User: The target is a 2'-5' RNA ligase family protein from Cytophagales.

Target sequence: MPEKKEDKRKLYFIGIVPPSPVFEEALKIKQYVYAQYGSKGALKSPPHITLHMPFKWDELKEEKLVDLLNEFVSECPIKPFALRLKSFDCFEPRVIFIAVEKSESLLVLQQELNRFCKTNLNLFNATYKEHAYHPHLTVAFRDLKKPDFYKAWSEFKDKPFEGNFLVNEFVLLKHNGQVWEKFISFPLK

Starting nanobody, numbered sequentially along the chain: QVQLVESGGGLVRPGGSLRLSCAASGSDEALDAMGWYRQAPGKQRELVARIYIGGFIIYADSVKGRFTISRDNAKNAVYLQMNSLKPEDTAVYYCNAQDFDGGLKEYWGQGTQVTVSS

The two are predicted to dock like this:
């Protein structure tokens, strides 16, 4: 049996939180899914597109984390770029999401951020290799029961959605013990 | 309460294959991430592979191209197909799962021995 020391670290992830009006449009869908199909898991976070999967970090060294991410963005060649959200897709049978149209800027940003985190933050659950990054904005999540998934998907599979916005920052999100909250933004230059 | 049960370990010759399985019980919900770590005697536990509910996959460099991770979200099960096994792959393999709801929760299996030897 593996032994685990008491873990005092907090949980963070890095993502893109769309601005108004896309934020509110996505949030309404997450709320609708809960009301109609009982899945509340997606409401535990703001609408977002993940750039770096969750990781643990010592809260006492939080300033160092923020300083390193500021260093990353100061050296990052990626300028603000447009993203298009289009339609719905799913990871059967638990997840329904708003799809993100392919963007080279987004792919490069994600790759460079994850490489930086591995190299400078020693975050081994970040990958920098050929693993397909599949950006998406989740609206129905892990607590969606299988019968409800098929009901919801029959509604969403042909439902139109379109959202366009400028990505001019990424956000460090911090878990407060109950939900994810936006913590600090890092503007692209 | 989530419990993880591994199976599929054993003794194989170099170049052989094994398939590890892990099933989670005690939760109706899919887990945010499931995966495999390994620990050889005298070494630190290291990540082998992880798969997230959304399909994103991480492999350790040492196993890339030889190991394939997959999951069944409906069954809360994760699988590791290990091909072209080397003596260096000898270790206890641990199933791991992560649940981000309500903070940081991490679950570990008891481990299954994989031995690659002539």
């Amino acid at each position: 049996m593996p032994e685990k020391k008491e873990d005092k670290r907090k949980l963070y992830f890095i993502g893109i939180v769309p601005p108004s009006p896309v934020f509110e449009e996505a949030l309404k869908i997450k709320q609708y899914v809960y009301a109609q199909y009982g899945s509340k898991g997606a409401l535990k976070s703001p609408p977002h597109i993940t750039l770096h999967m969750p990781f643990k970090w010592d809260e006492l060294k939080e300033e160092k984390l923020v300083d390193l991410l500021n260093e990353f963005v100061s050296e990052c060649p990626i300028k603000p770029f447009a993203l298009r959200l289009k339609s719905f897709d799913c990871f059967e049978p638990r997840v329904i999401f708003i799809a993100v149209e392919k963007s080279e800027s987004l792919l490069v940003l994600q790759q460079e951020l994850n490489r930086f985190c591995k190299t400078n933050l020693n975050l081994f659950n970040a990958t920098y290799k050929e693993h397909a990054y599949h950006p998406h904005l989740t609206v129905a999540f892990r607590d969606l029961k299988k019968p409800d998934f098929y009901k919801a998907w029959s509604e969403f599979k042909d439902k139109p959605f379109e959202g366009n916005f400028l990505v001019n920052e990424f956000v460090l999100l911090k878990h407060n013990g109950q939900v994810w909250e936006k913590f600090i933004s890092f503007p692209l230059k | 309460q989530v419990q993880l049960v591994e199976s599929g370990g054993g003794l194989v010759r170099p170049g052989g294959s094994l398939r590890l399985s892990c099933a989670a019980s005690g939760s109706d919900e899919a887990l945010d991430a499931m995966g495999w770590y390994r620990q050889a005697p005298g070494k630190q536990r290291e990540l082998v592979a992880r798969i997230y509910i959304g399909g994103f996959i991480i492999y350790a460099d040492s196993v890339k191209g030889r190991f394939t991770i997959s999951r069944d979200n409906a069954k809360n099960a994760v699988y590791l197909q290990m091909n072209s096994l080397k003596p260096e792959d000898t270790a206890v393999y641990y199933c791991n799962a992560q649940d981000f709801d309500g903070g940081l929760k991490e679950y570990w299996g008891q481990g299954t021995q994989v031995t690659v030897s002539s």

All structures and binding effects here are model predictions, and experiments might show something different.

In the nanobody's CDR1, A30 rests against the target's R142 and hydrogen-bonds to it through the backbone. Is A30G likely to be harmful to binding?

Expert: No, it is predicted to be beneficial, and this mutant becomes the parent sequence. G30 gives up the side-chain contact but keeps the backbone hydrogen bonds. Elsewhere, the nanobody's I53, N73 and A74 gain contacts with the target's R94 or K146. Removing the methyl group may let the loop settle more comfortably around R142.

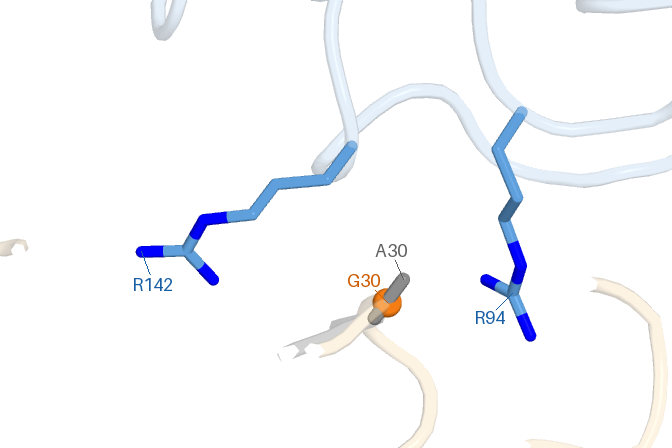
A30G near the target's R94 and R142, with the old side chain in gray, the new one in orange and target residues in blue. Throughout, dashed lines are the polar contacts of just the one model drawn; a bond that most other predictions lack is treated as absent in the text.

User: In CDR2, G54 only grazes the target's F91, and G55 its A132. Would G54E with G55R tighten or loosen the modelled grip?

Expert: Tighten it, according to the prediction, so both swaps join the parent sequence. E54 lies against the target's F91, H136 and F141, and R55 also meets F91. The nanobody's F56 gains contact with target H136, though its A74 loses backbone hydrogen bonds. The longer side chains probably cover aromatic surface that the glycines leave bare, but their separate contributions are unclear.

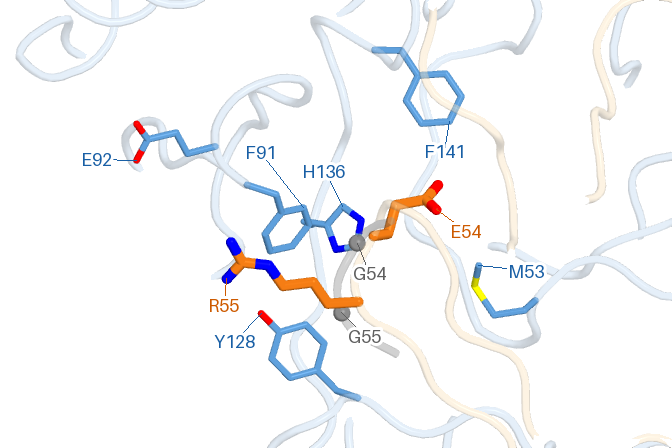
G54E and G55R with the target's M53, F91, Y128, H136 and F141.

User: I53, also in CDR2, sits among the target's R94, V95, F141 and R142. Is predicted binding preserved in the I53V variant?

Expert: No, it's expected to be reduced, and the parent sequence stays. Valine still reaches V95 and F141 but loses both arginines. The nanobody's E29 also loses its salt bridge to target R142, and G30 its bond to that residue's backbone. Isoleucine's extra carbon seems to fill this site and help hold R142 where CDR1 can engage it.

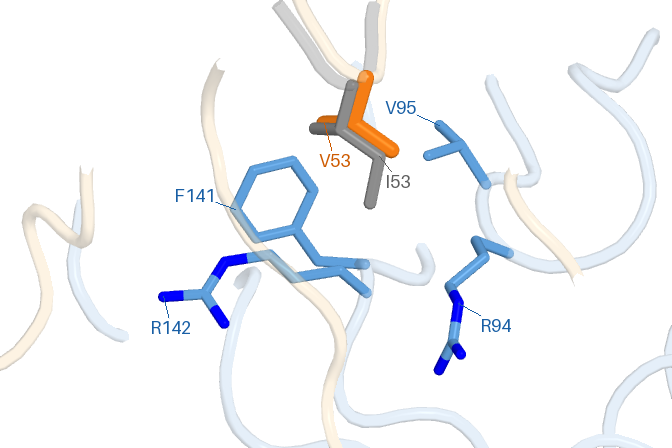
I53V among the target's R94, V95, F141 and R142.

User: E54 contacts the target's F91, H136 and F141, while G102 in CDR3 skims its H175 and G177. Is E54H with G102T likely to be harmful to binding?

Expert: Yes, likely harmful, so neither swap is kept. H54 retains glutamate's partners and adds target V95, while T102 remains at the fringe. The contacts don't explain the decline. A ring may suit position 54 less well than a flexible acid, though the threonine could also contribute.

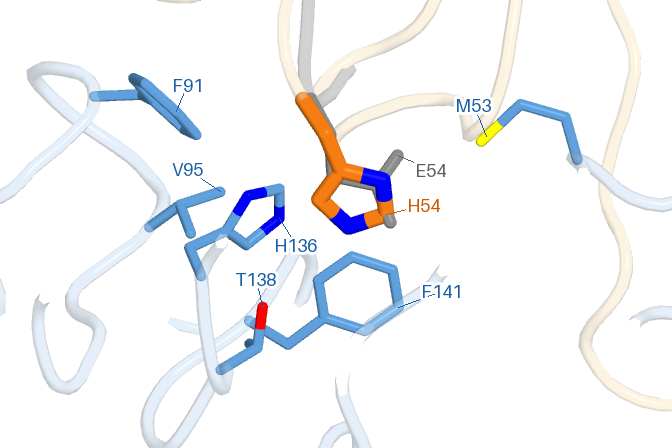
E54H beside the target's F91, V95, H136 and F141.

User: R55 leans on the target's F91, and F56 nestles among its M53, Y128, Y133 and H136. Would R55K with F56Y tighten or loosen the modelled grip?

Expert: Loosen it, in the prediction, and the parent sequence is unchanged. K55 touches the target's F91 and Y128. Y56 trades Y128 for A126 and T127 and hydrogen-bonds to the backbone of target H134. Accommodating the hydroxyl may shift the ring from a better position, or lysine may cover F91 less well than arginine's flat end does.

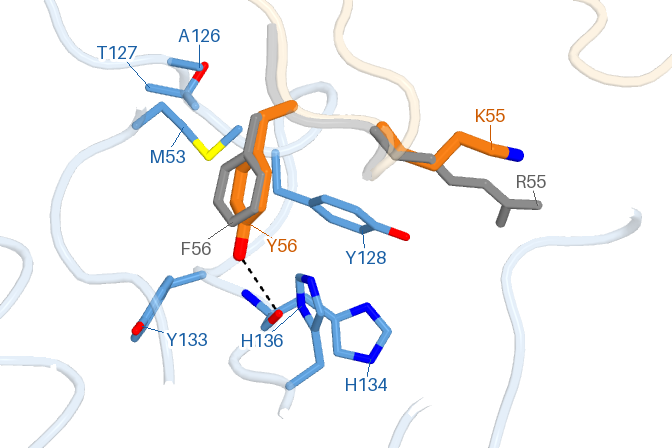
R55K and F56Y with the target's M53, A126, T127, Y128, Y133, H134 and H136.

User: I58 in CDR2 touches the target's F124 and A126, and G102 lies just within reach of its H175 and G177. Is predicted binding preserved in the I58P, G102S variant?

Expert: Yes, it's expected to be essentially preserved, and with no gain the parent sequence stays. P58 keeps F124 and exchanges A126 for N125, while S102 makes little contact. The nanobody's E54 gains hydrogen bonds to target H136 and T138, and its F56 moves from H136 to T50. Proline may supply enough nonpolar surface for F124, or gains and losses may cancel.

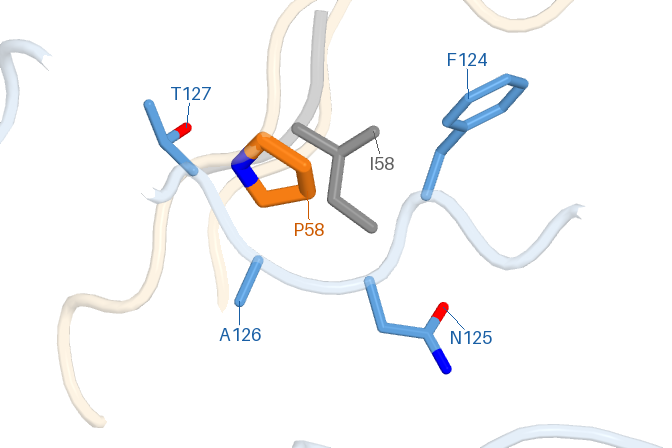
I58P beside the target's F124, N125, A126 and T127.

User: Y52 in CDR2 lies against the target's M53, and R55 against its F91. Is Y52R with R55S likely to be harmful to binding?

Expert: Yes, the predicted loss is large, and both swaps are dropped. R52 touches the target's M53 and P54, and S55 still meets F91. The nanobody's E54 gains contacts, including hydrogen bonds, but its D32 loses the salt bridge to target R142. A positive charge replacing an aromatic ring on a nonpolar patch is a plausible cause, as is serine's small surface.

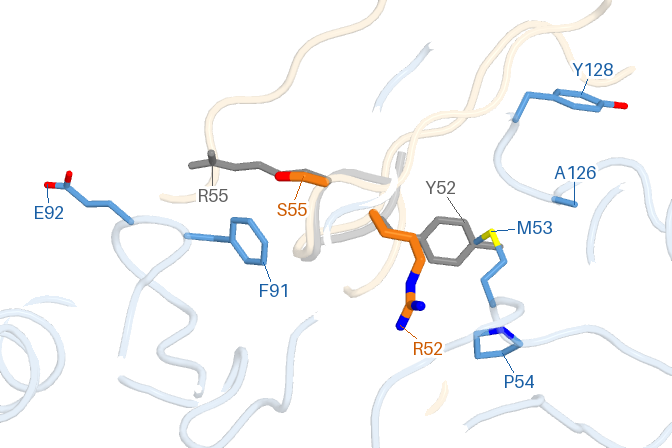
Y52R and R55S near the target's M53, P54 and F91.

User: L31 in CDR1 only brushes the target's R142. Would L31Y, together with R55G at the contact with target F91, tighten or loosen the modelled grip?

Expert: Loosen it greatly, by the prediction, so the parent sequence stands. Y31 hardly engages R142, G55 has no lasting target contact, and the nanobody's G30 loses its bond to the R142 backbone. This is another steep drop with a small residue at 55, which suggests that covering F91 matters. The bulky tyrosine might also disturb CDR1.

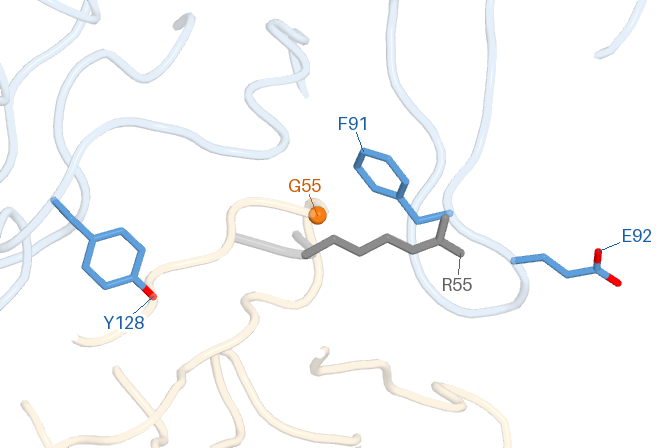
R55G near the target's F91, E92 and Y128.

User: E54 meets the target's F91, H136 and F141, and F56 its M53, Y128, Y133 and H136. Is predicted binding preserved in the E54F, F56E variant?

Expert: No, it's expected to be reduced, and the mutant is set aside. F54 adds the target's M53 and V95 to its partners, but E56 keeps only M53. The extra packing at 54 apparently cannot make up for putting a charge in place of the ring at 56, although phenylalanine at 54 may carry its own cost.

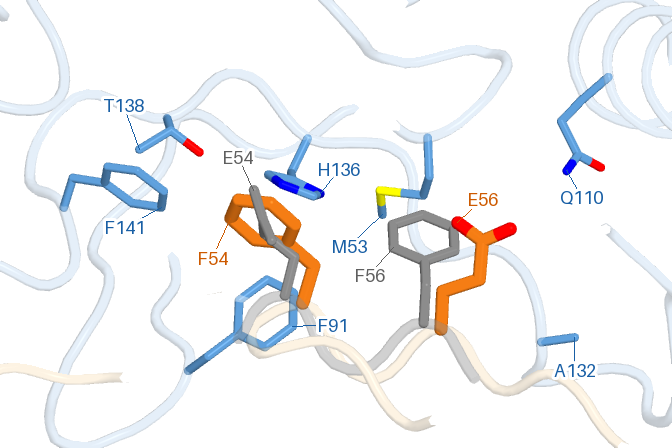
E54F and F56E with the target's M53, F91, H136 and F141.

User: I58 contacts the target's F124 and A126. F100 in CDR3 rests on its L11 and P54, with a backbone hydrogen bond to its H175. Is I58L with F100Y likely to be harmful to binding?

Expert: No, likely beneficial, and this mutant is the new parent sequence. L58 keeps F124 and reaches Y128 instead of A126, while Y100 preserves phenylalanine's contacts. In the framework, D61 gains a hydrogen bond to target T127, and A74 a backbone bond to target K146. Leucine's branching may fit better between the aromatic rings, but the gain cannot be assigned to either swap alone.

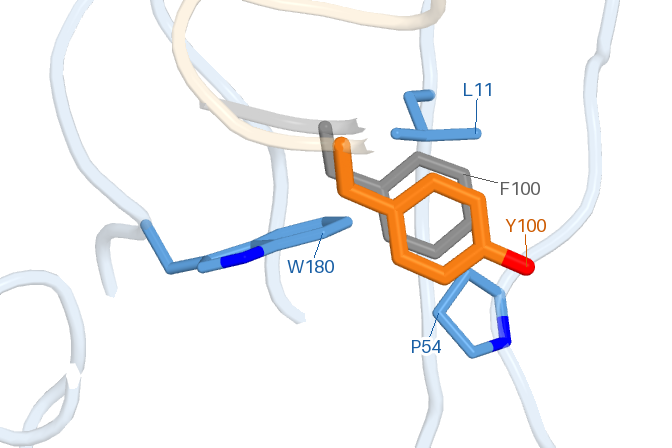
F100Y with the target's L11, P54 and W180.

User: L31 has only glancing contact with the target's R142, whereas F56 sits among its M53, Y128, Y133 and H136. Would L31Q with F56P tighten or loosen the modelled grip?

Expert: Loosen it, the prediction says, so neither is carried forward. Q31 stays marginal, and P56 keeps M53 and Y128 but loses Y133 and H136. The nanobody's E54 gains hydrogen bonds to target H136 and T138, and its D28 leans on target K145. The missing aromatic ring is the likelier cause.

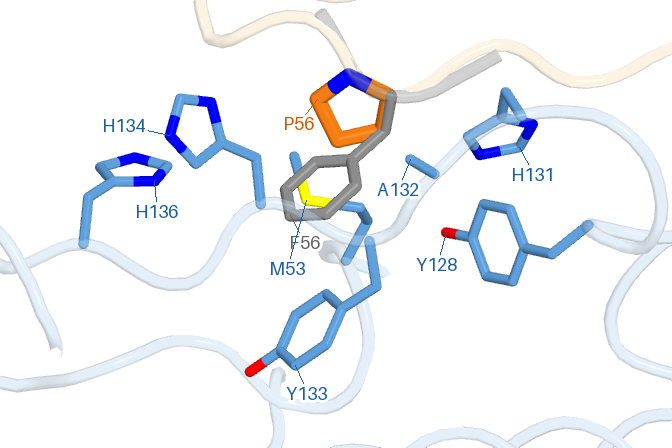
F56P with the target's M53, Y128, Y133 and H136.

User: L58 lies against the target's F124 and Y128, near F56's site at target M53, Y128, Y133 and H136. Is predicted binding preserved in the F56P, L58N variant?

Expert: No, it's expected to be reduced, and the parent sequence remains. P56 touches only M53, and N58 trades Y128 for N125. Backbone hydrogen bonds from the nanobody's I57 to target K129 and from its Y59 to target T127 also disappear. With less nonpolar surface, this stretch of CDR2 seems to sit less snugly against the target's loop.

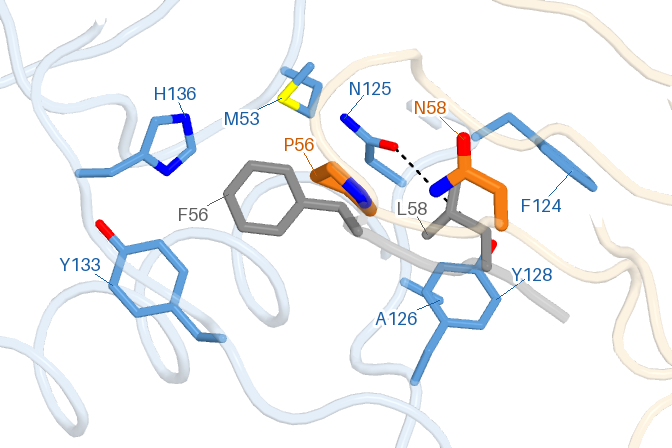
F56P and L58N with the target's M53, F124, N125, Y128, Y133 and H136.

User: Is F56P by itself, at that same contact with the target's M53, Y128, Y133 and H136, likely to be harmful to binding?

Expert: Yes, likely harmful, so F56 stays. Proline again retains only M53, while the nanobody's I53 loses target V95 and its I57 loses target K129. E54's hydrogen bonds to target H136 and T138 reappear without rescuing the mutant. This swap alone is enough to lower predicted binding, probably because proline cannot fill the aromatic site and also constrains the backbone.

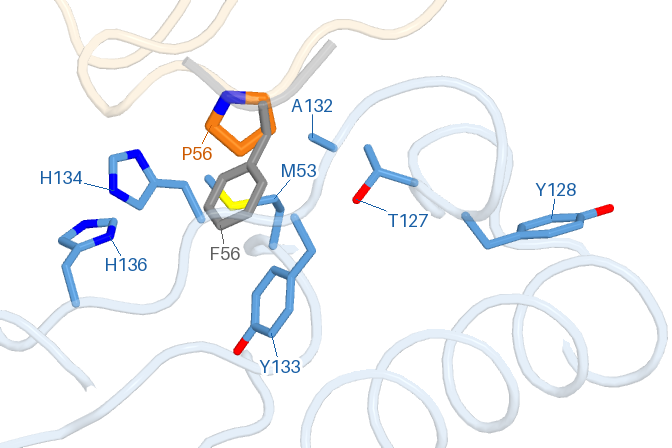
F56P alone, with the target's M53, T127, Y128, Y133 and H136.

User: G102 sits at the edge of the target's H175 and G177. Would G102I tighten or loosen the modelled grip?

Expert: Neither, likely, and the parent sequence keeps glycine. Isoleucine makes little more contact. The nanobody's D101 gains a backbone hydrogen bond to target H175, while its E106 loses a salt bridge to target K56. Position 102 appears tolerant, which points to E54H as the likelier problem in the E54H, G102T mutant.

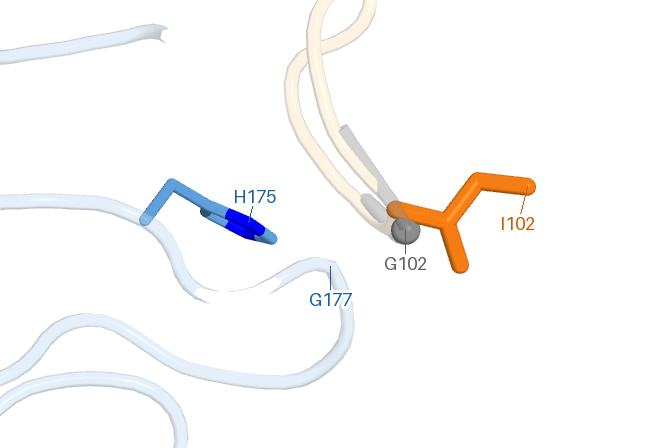
G102I near the target's H175 and G177.

User: L31 just skims the target's R142. Is predicted binding preserved in the variant with L31Q alone?

Expert: Yes, it's expected to be essentially preserved, and the parent sequence stays. Q31 remains peripheral. The nanobody's D28 and D99 gain packing against target K145 and R142, respectively, while its I57 loses target K129. The side chain at 31 seems to contribute little, supporting proline as the cause of the decline with L31Q and F56P together.

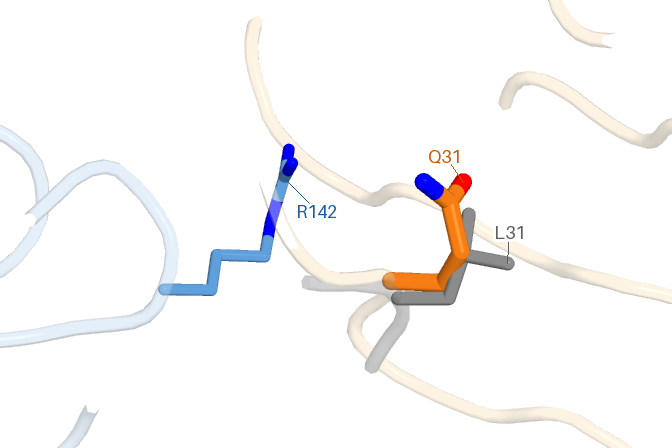
L31Q beside the target's R142.

User: Which design is best overall?

Expert: The parent sequence carrying A30G, G54E, G55R, I58L and F100Y. It is predicted to bind far better than the starting nanobody, and its interface is modelled with confidence.

Its sequence: QVQLVESGGGLVRPGGSLRLSCAASGSDEGLDAMGWYRQAPGKQRELVARIYIERFILYADSVKGRFTISRDNAKNAVYLQMNSLKPEDTAVYYCNAQDYDGGLKEYWGQGTQVTVSS

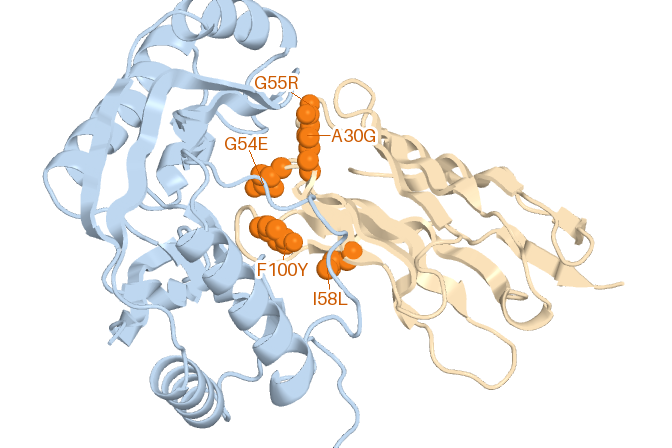
The whole final complex, with the target in pale blue, the nanobody in pale orange and side chains that differ from the start as orange spheres.

User: What does this target want from a binder?

Expert: The predictions favor close packing by CDR2 against the target's aromatic and nonpolar residues. Single swaps support isoleucine at 53, reaching from target V95 and F141 to R94 and R142, and phenylalanine at 56, among target M53, Y128, Y133 and H136. Paired swaps suggest tyrosine at 52, glutamate at 54, arginine at 55 against target F91, and a nonpolar residue such as leucine at 58 against target F124.

Around this core, the favored design has glycine at 30, bonding through its backbone to target R142, and an aromatic residue at 100 over target L11 and P54. Acidic residues meet the target's positive charges: E29, D32 and D99 pair with R142, D61 with K118, D101 with K44, and E106 with K56, though these acids are not swapped in any mutant.

The predictions argue against shortening 53 or putting proline at 56. Less directly, they disfavor rings at 54, small residues at 55, arginine at 52, and glutamate or tyrosine at 56. Glutamine at 31 and isoleucine at 102 are tolerated without benefit, and added hydrogen bonds do not appear to compensate for lost packing in CDR2.